# Shaping an antibody against a Thermovenabulum thioesterase domain

The target was a thioesterase domain-containing protein from Thermovenabulum gondwanense.

Target sequence: MILKGFTTPAMLNQYGVTSFGSLMTAMANAGLEAFRIVKRLETIPDTFTVYFSKPVQLKEDIIIKAEIMEIGRKAGKVEINVENQNGMIAKGVMSVKVLIR

Starting antibody Fv: VH: EVQLQESGPSLVKPSQTLSLTCSVTGDSESGDDLSWIRKFPGNKLEYMGYIVDEDDKFYHPSLKSRISITRDTSKNQHYLQLSSVTTEDTATYYCANWNLYYWGEGTLVTVSA VL: DIVLTQSPATLSVTPGDSVSLSCRASQSVSNLLHWYQQKSHESPRLLIKYSSRRASGIPSRFSGSGSGTDFTLSINSVETEDFGMYFCQQDYTDSYTFGGGTKLEIK

Computed backbone of the complex, before any changes:
């Protein structure tokens, strides 16, 4: 399991943190990085579904956790959870395509 | 669902080449990419290698000089060859799909004079 | 090669007991650790993939946990069909390795 957190509100502000799109981008990047770090696989997103439970406040410390669910020859799947001190903020599942190995 | 079945001689003499076939039936998508594994007496499992295609193969370094894994997709068959065998190569040999989700029944190969 | 050390080597239990089997890796394998069951005269059967995800058709009494180097397979209320060998396996590297196994036997 790969644990990757974005703990500073300033980082979210750099990416236009007032929207769900900025959070989804951070989650997608964490998911792609999990394949790169864990299995040295370069991947690109195929599908990405996110369920938002709570809004993300400015300057809020969050933790993004990416966990590989499946690694195949051509494809993969990763679960990405976002939490703060009060619990889960968002949960995503991303499928990816594996680039040339 | 894929079904895998190993076949070949059960007895091989030292210094000869062990040759096994893995026949694939059922869902051919899972059977295109196969691994070979062997289980020694005493329950020790050893991963031998895989084939994805002719340019994407892995052989365990300890076997690299003696092993060949090939396939014939038109026959849904994969082949293991292990050259210069000794009695230490006596084991039950399995084929499995690439990520080891589905295993064949295994075949015992004894290397003896 | 990454060494997987399983303990205990043998675990003797009565049906209905709950048990835990350990697998330790010589270096981190992230969650790329899988568990197999092998009964006498049978092929290995995948139980748990990616540390904690049950394979299709595996009863809920089997569960897995851990990440990095320390992993556990738990069997809640062992049934008579569960006796046999259990192996952990890593595919973090292409040189896949297996643990030495834990024999689960009837007391």
């Amino acid at each position: 399991m790969i644990l990757k957190g974005f703990t500073t509100p300033a980082m979210l502000n750099q990416y236009g943190v007032t929207s769900f799109g900025s959070l989804m981008t951070a989650m997608a990047n964490a998911g792609l990085e999990a394949f790169r770090i864990v299995k040295r696989l370069e991947t690109i997103p195929d599908t990405f579904t996110v369920y938002f439970s709570k809004p993300v406040q400015l300057k809020e410390d969050i933790i993004i956790k990416a966990e590989i669910m499946e690694i195949g020859r051509k494809a993969g799947k990763v679960e990405i959870n976002v939490e703060n001190q009060n619990g889960m903020i968002a949960k995503g599942v991303m499928s990816v395509k594996v680039l040339i190995r | 669902e894929v079904q895998l079945q190993e076949s070949g001689p059960s007895l091989v003499k030292p210094s000869q080449t062990l040759s096994l076939t893995c026949s694939v039936t059922g869902d051919s998508e899972s059977g295109d990419d196969l691994s070979w594994i062997r289980k020694f007496p005493g329950n020790k499992l050893e991963y031998m290698g895989y084939i994805v295609d002719e340019d994407d193969k892995f052989y365990h370094p300890s076997l690299k000089s003696r092993i060949s894994i090939t396939r014939d997709t038109s026959k849904n068959q994969h082949y293991l060859q292990l050259s210069s065998v000794t009695t230490e190569d006596t084991a039950t040999y399995y084929c499995a799909n690439w990520n080891l989700y589905y295993w064949g029944e295994g075949t015992l190969v004894t290397v003896s004079a | 090669d990454i060494v997987l050390t399983q303990s205990p080597a043998t675990l003797s239990v009565t049906p209905g007991d709950s048990v835990s089997l350990s697998c330790r890796a010589s270096q981190s394998v992230s969650n790329l650790l899988h568990w197999y069951q092998q009964k006498s005269h049978e092929s290995p059967r995948l139980l748990i993939k990616y540390s904690s995800r049950r394979a299709s058709g595996i009863p809920s009494r089997f569960s897995g946990s851990g990440s990095g180097t320390d992993f556990t397979l738990s069997i809640n209320s062992v049934e008579t069909e569960d006796f046999g060998m259990y192996f952990c396996q890593q595919d973090y590297t292409d040189s896949y390795t297996f643990g030495g196994g834990t024999k689960l036997e009837i007391k």

Every structure and every effect on binding described here was computed, and none was measured.

## Aromatic rings in the CDR3 loops

The first candidate was L:Y92F (H: and L: mark the binder's heavy and light chains, target residues have no prefix, and each chain is numbered sequentially). In CDR-L3, the tyrosine lay against V38 and hydrogen-bonded to K39 through its backbone. The mutant was predicted to bind about as avidly as the starting design, which remained the incumbent, or best design so far. Phenylalanine kept the V38 contact without the bond to K39, suggesting that neither that bond nor the hydroxyl mattered much.

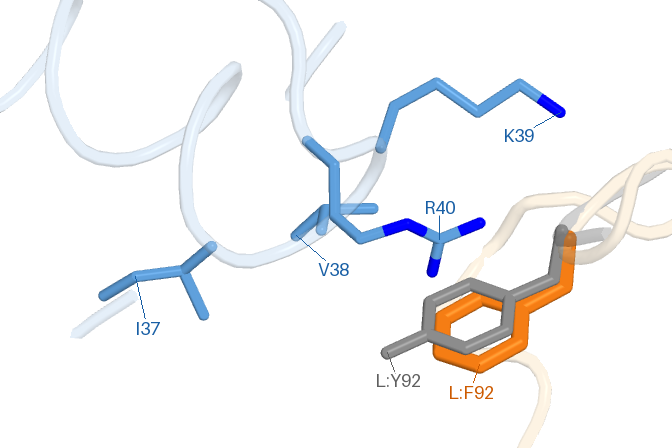
L:Y92F beside target residues I37, V38, K39 and R40, with the old side chain in gray, the new one in orange and the target's residues in blue. Each close-up shows one of several predicted models, with close polar atoms joined by dashes; only those that persist from model to model count as bonds in the text.

H:W98Y changed a CDR-H3 tryptophan that rested on G72 and R73. With tyrosine swapped in, modelled binding ended up much like the incumbent's, and the mutation was not kept. The smaller ring reached both residues, so either aromatic seemed able to cover this target loop.

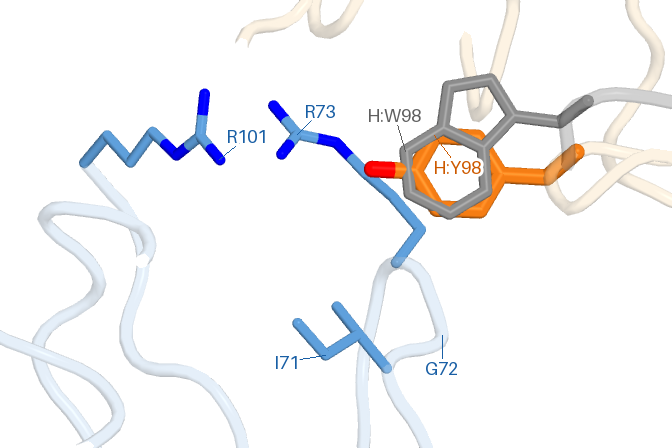
H:W98Y with target residues I71, G72, R73 and R101.

## Along the strand from E67 to E70

L:N31R replaced a CDR-L1 asparagine that hydrogen-bonded to the backbone of I68. Predicted binding deteriorated sharply, and the asparagine stayed. The mutant could not be placed reliably on the target, leaving its contacts unknown. A bond to the backbone demands close spacing, which the much longer arginine may have been unable to match.

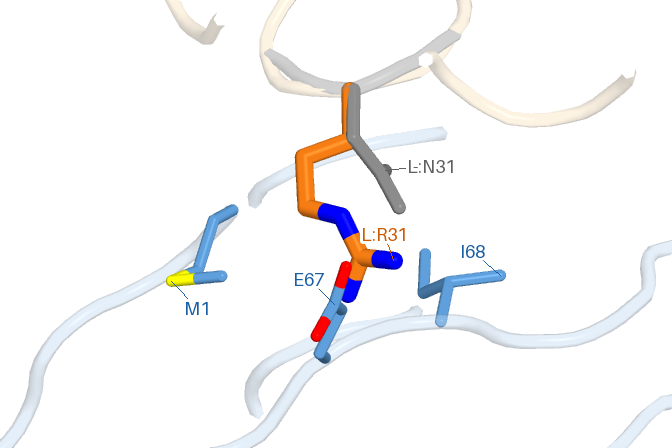
L:N31R superimposed on the earlier design's pose, with target residues M1, E67 and I68.

L:K49Y altered a framework lysine that formed a salt bridge with E70. This candidate ranked far below the incumbent as a predicted binder and was dropped. It too yielded no trustworthy arrangement of the complex. Tyrosine removes the positive charge and adds a rigid ring, and either could have been responsible.

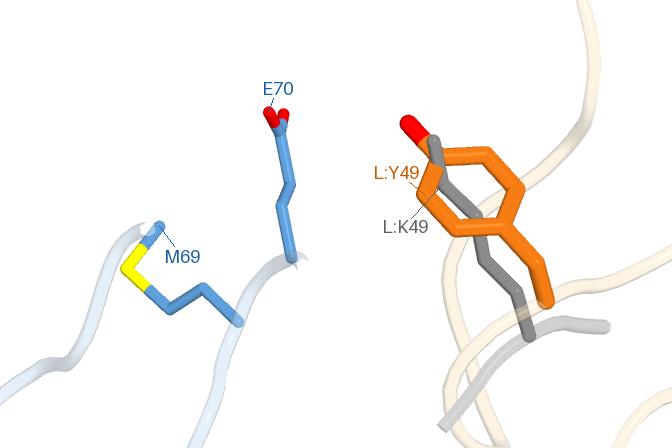
L:K49Y with target residues M69 and E70.

L:S52K changed a CDR-L2 serine that had no consistent contact with the target. The computed verdict was improved binding, and the candidate became the incumbent. Lysine formed a salt bridge with E67, although L:L32 lost its contact with I71. The longer, positive side chain probably helped by reaching an acidic partner that serine could not.

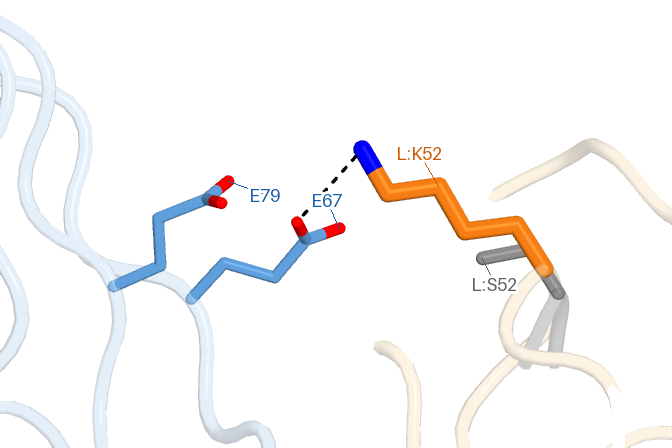
L:S52K with target residues E67 and E79.

## CDR-L3 beside V38

L:Y92L returned to the tyrosine on V38, whose backbone was bonded to R40 in the new incumbent. The mutation left the binder neither more nor less potent in the prediction, and it was set aside. Leucine made a backbone hydrogen bond to K39 but no longer leaned on V38. Evidently an aromatic ring was not essential here in this design.

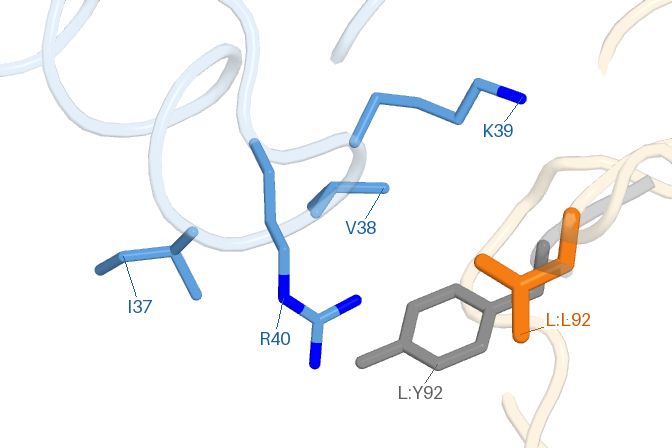
L:Y92L with target residues I37, V38, K39 and R40.

## The glutamates around M69

L:R53V replaced a CDR-L2 arginine that formed salt bridges with E67 and E79 while lying against M69. The mutant was expected to bind less avidly than the incumbent, so the arginine stayed. Valine only grazed M69 and made neither bridge. It was probably too short to pack well, and it had no polar group to offer the glutamates.

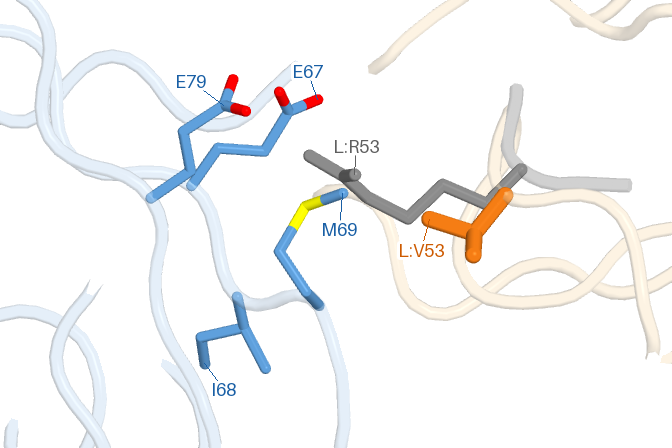
L:R53V with target residues E67, I68, M69 and E79.

L:K49N put a small, neutral amide in place of the lysine paired with E70. The swap produced a far weaker predicted binder and was rejected. Asparagine found no lasting contact, H:Y101 lost its hydrogen bond and packing with E70, and L:S30 came away from V38. Since a large and a small neutral replacement both fared badly, lysine's charge and reach were the likely requirements.

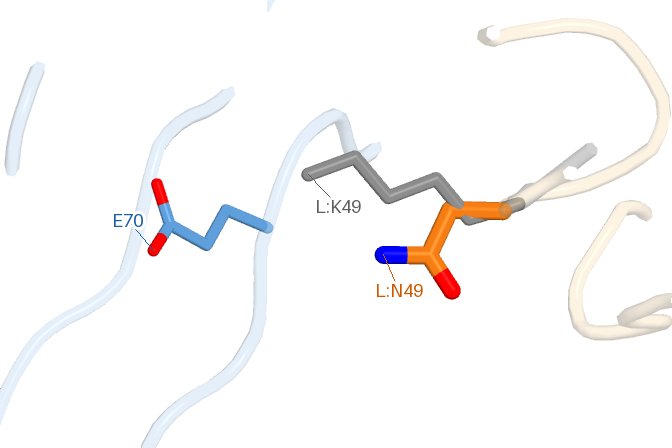
L:K49N with target residue E70.

H:Y101D changed E70's other partner, a CDR-H3 tyrosine that lay against the glutamate and hydrogen-bonded to it. Computed binding deteriorated, and the incumbent stood. Aspartate made no stable contact. The salt bridges from L:K49 to E70 and from L:R53 to E79 also disappeared, as did the contact of L:Y50 with I68. Losing the ring and bringing a negative charge toward an acidic surface may both have unsettled this region.

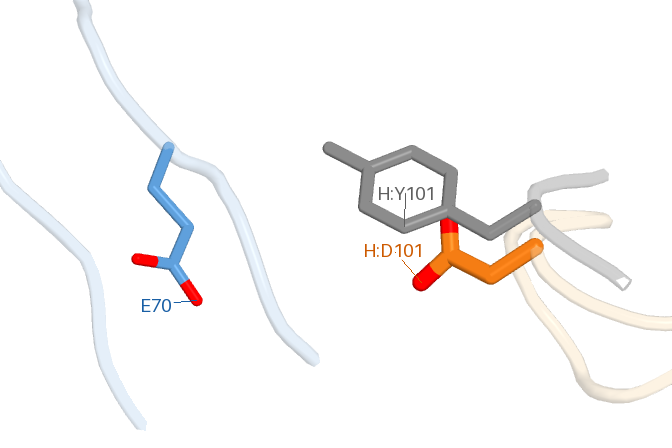
H:Y101D with target residue E70.

## Light-chain loops across helix and strand

L:S30Y enlarged a CDR-L1 serine that touched V38 in the target's helix. The candidate ranked above the incumbent in predicted binding and took its place, carrying L:S52K along. Tyrosine sat against the same valine, so the contacts alone did not explain the gain. A broad ring may simply have buried more of this nonpolar surface.

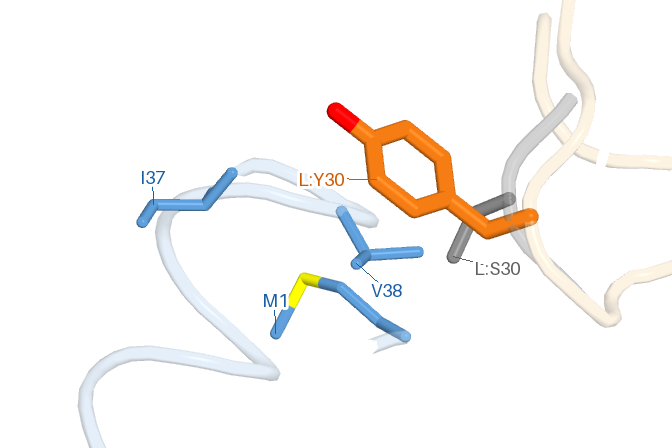
L:S30Y with target residues M1, I37 and V38.

L:R53Y revisited the arginine that spanned E67, E79 and M69. The modelled verdict was steady binding, and arginine was retained. Tyrosine lay against M69 and hydrogen-bonded to E79, while L:K52 picked up a salt bridge to E79. Set beside the valine result, this suggested that reach and a polar tip could stand in for charge, at least with a lysine next door.

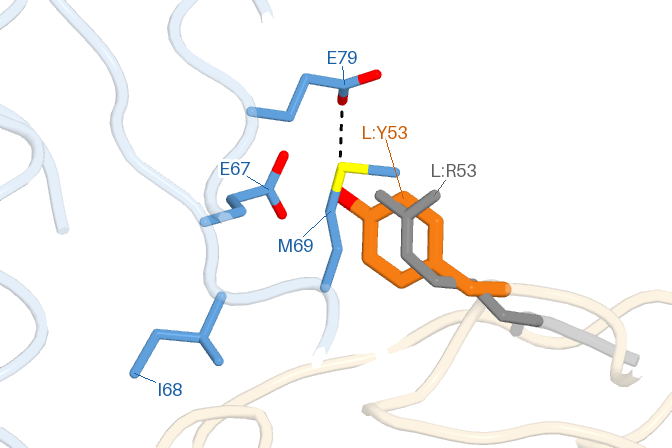
L:R53Y with target residues E67, I68, M69 and E79.

## CDR-L3 and the end of the helix

L:T93Y replaced a threonine that only brushed R40. The mutation rendered the binder more potent in the prediction and joined L:S52K and L:S30Y in the incumbent. The new residue packed against K39 and R40, and its backbone hydrogen-bonded to K39 and to the backbone of V38. Elsewhere, L:Y30 gained contact with I37 and L:N31 with M1. Lysine and arginine have long hydrocarbon stems on which a ring can rest, and that packing plausibly held the loop close enough for the backbone bonds.

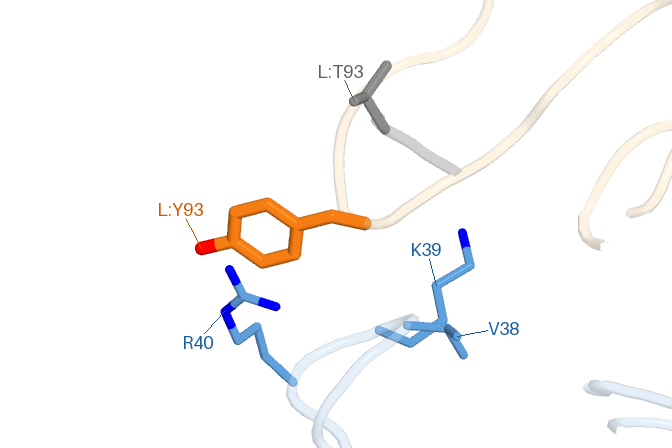
L:T93Y with target residues V38, K39 and R40.

L:Y92N changed the neighboring tyrosine, which still rested on V38. This candidate was predicted to bind less avidly than the incumbent and was discarded. Asparagine merely skimmed I37 and V38, and L:N31 lost M1, though L:L32 gained a contact with I68. Phenylalanine and leucine had been tolerated in earlier designs, so the position appeared to prefer a bulky, largely nonpolar side chain.

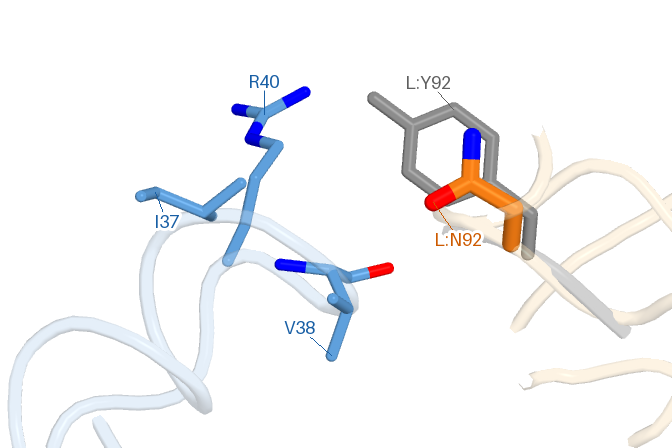
L:Y92N with target residues I37, V38 and R40.

L:Y96P altered a tyrosine farther along CDR-L3 that made only glancing contact with K39. With proline in place, the candidate ended up a weaker binder in the model and was not kept. Proline had no persistent target contact, and L:N31 again lost M1. So marginal a contact hardly explained the decline. Proline's constrained backbone, or the loss of the ring's support, may have reshaped the loop.

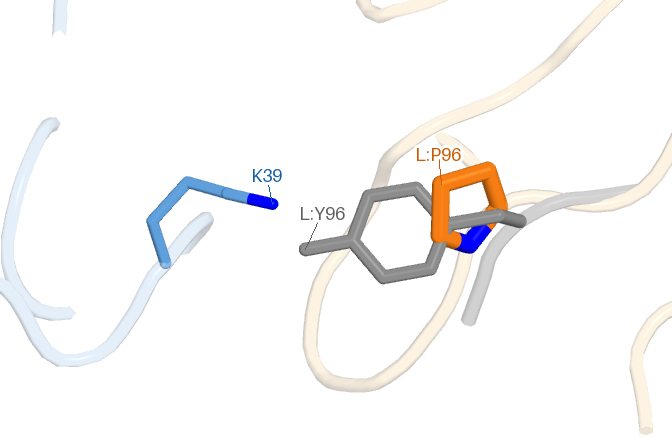
L:Y96P with target residue K39.

## CDR-H2 and the R73 loop

H:V52S made a small, polar residue of a CDR-H2 valine that sat against R73. Predicted binding held steady, leaving the incumbent unchanged. Serine still touched R73, H:D53 gained salt bridges with R73 and K74, and H:E54 gained one with R73, while L:N31 lost M1. Exposed charges are already well served by water, which may be why the added pairings brought no net benefit.

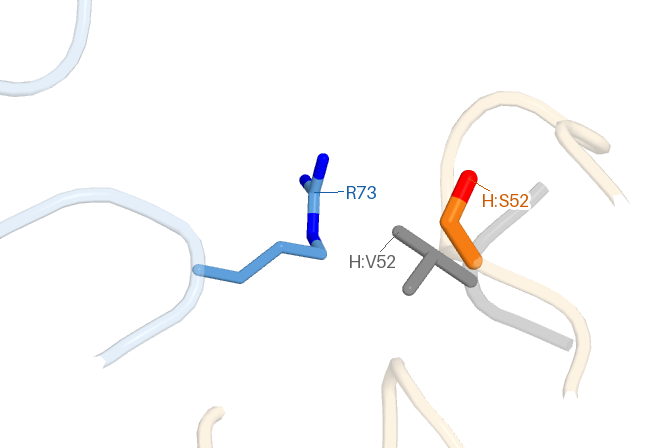
H:V52S with target residue R73.

## Facing K39 and R40

L:Y93E placed an acid where tyrosine had packed against K39 and R40 and made backbone hydrogen bonds with V38 and K39. The candidate ranked far below the incumbent in computed binding and was rejected. Glutamate held no steady contact with the target, H:W98 lost I71, and both L:Y30 and L:N31 lost M1. Although K39 and R40 are positive, the results for threonine, tyrosine and glutamate together implied that this site rewarded broad packing over an opposite charge.

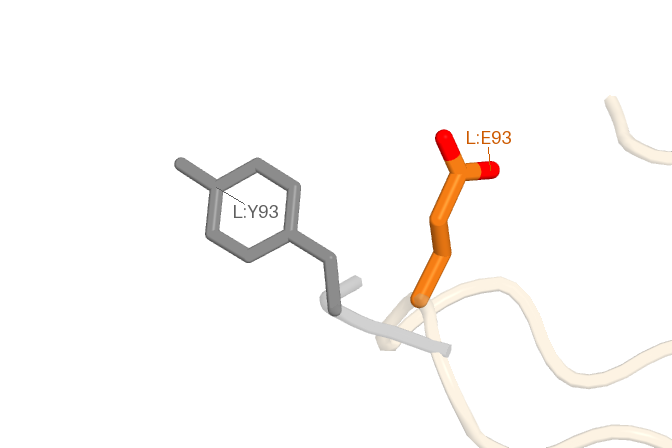
L:Y93E, with the previous binder superimposed on the new pose.

## The whole interface

The best design combined L:S30Y, L:S52K and L:T93Y. It was predicted to bind far better than the starting antibody, and its interface was modelled with confidence.

Final sequence: VH: EVQLQESGPSLVKPSQTLSLTCSVTGDSESGDDLSWIRKFPGNKLEYMGYIVDEDDKFYHPSLKSRISITRDTSKNQHYLQLSSVTTEDTATYYCANWNLYYWGEGTLVTVSA VL: DIVLTQSPATLSVTPGDSVSLSCRASQSVYNLLHWYQQKSHESPRLLIKYSKRRASGIPSRFSGSGSGTDFTLSINSVETEDFGMYFCQQDYYDSYTFGGGTKLEIK

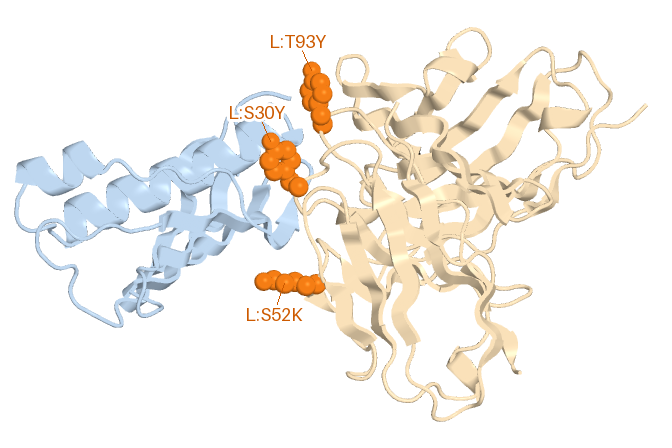
The final complex, with the target in pale blue, the binder in pale orange and the side chains changed by L:S30Y/L:S52K/L:T93Y as orange spheres.

Along the target's acidic strands, the predictions favored long side chains that are positive or donate hydrogen bonds. E70 was best served by lysine at L:49 together with tyrosine at H:101. E67 and E79 suited lysine at L:52 and either arginine or tyrosine at L:53, both of which also covered M69. The strand's backbone was held by the compact L:N31 at I68 and by L:Y50 at I71, although the latter was never varied.

Around the helix, the predictions favored large packing surfaces. Tyrosine at L:30 covered M1, L3, I37 and V38 in the final model, tyrosine at L:93 lay on K39 and R40, and L:92 accepted tyrosine, phenylalanine or leucine. The R73 loop, paired with H:D33, was more forgiving of the changes tried, taking either aromatic at H:98 and valine or serine at H:52.

The predictions argued against acids at H:101 or L:93, neutral replacements at L:49, arginine at L:31, short side chains at L:53 or L:92, and proline at L:96. Overall, they favored a binder that meets the glutamates with positive charge and the end of the helix with aromatic rings.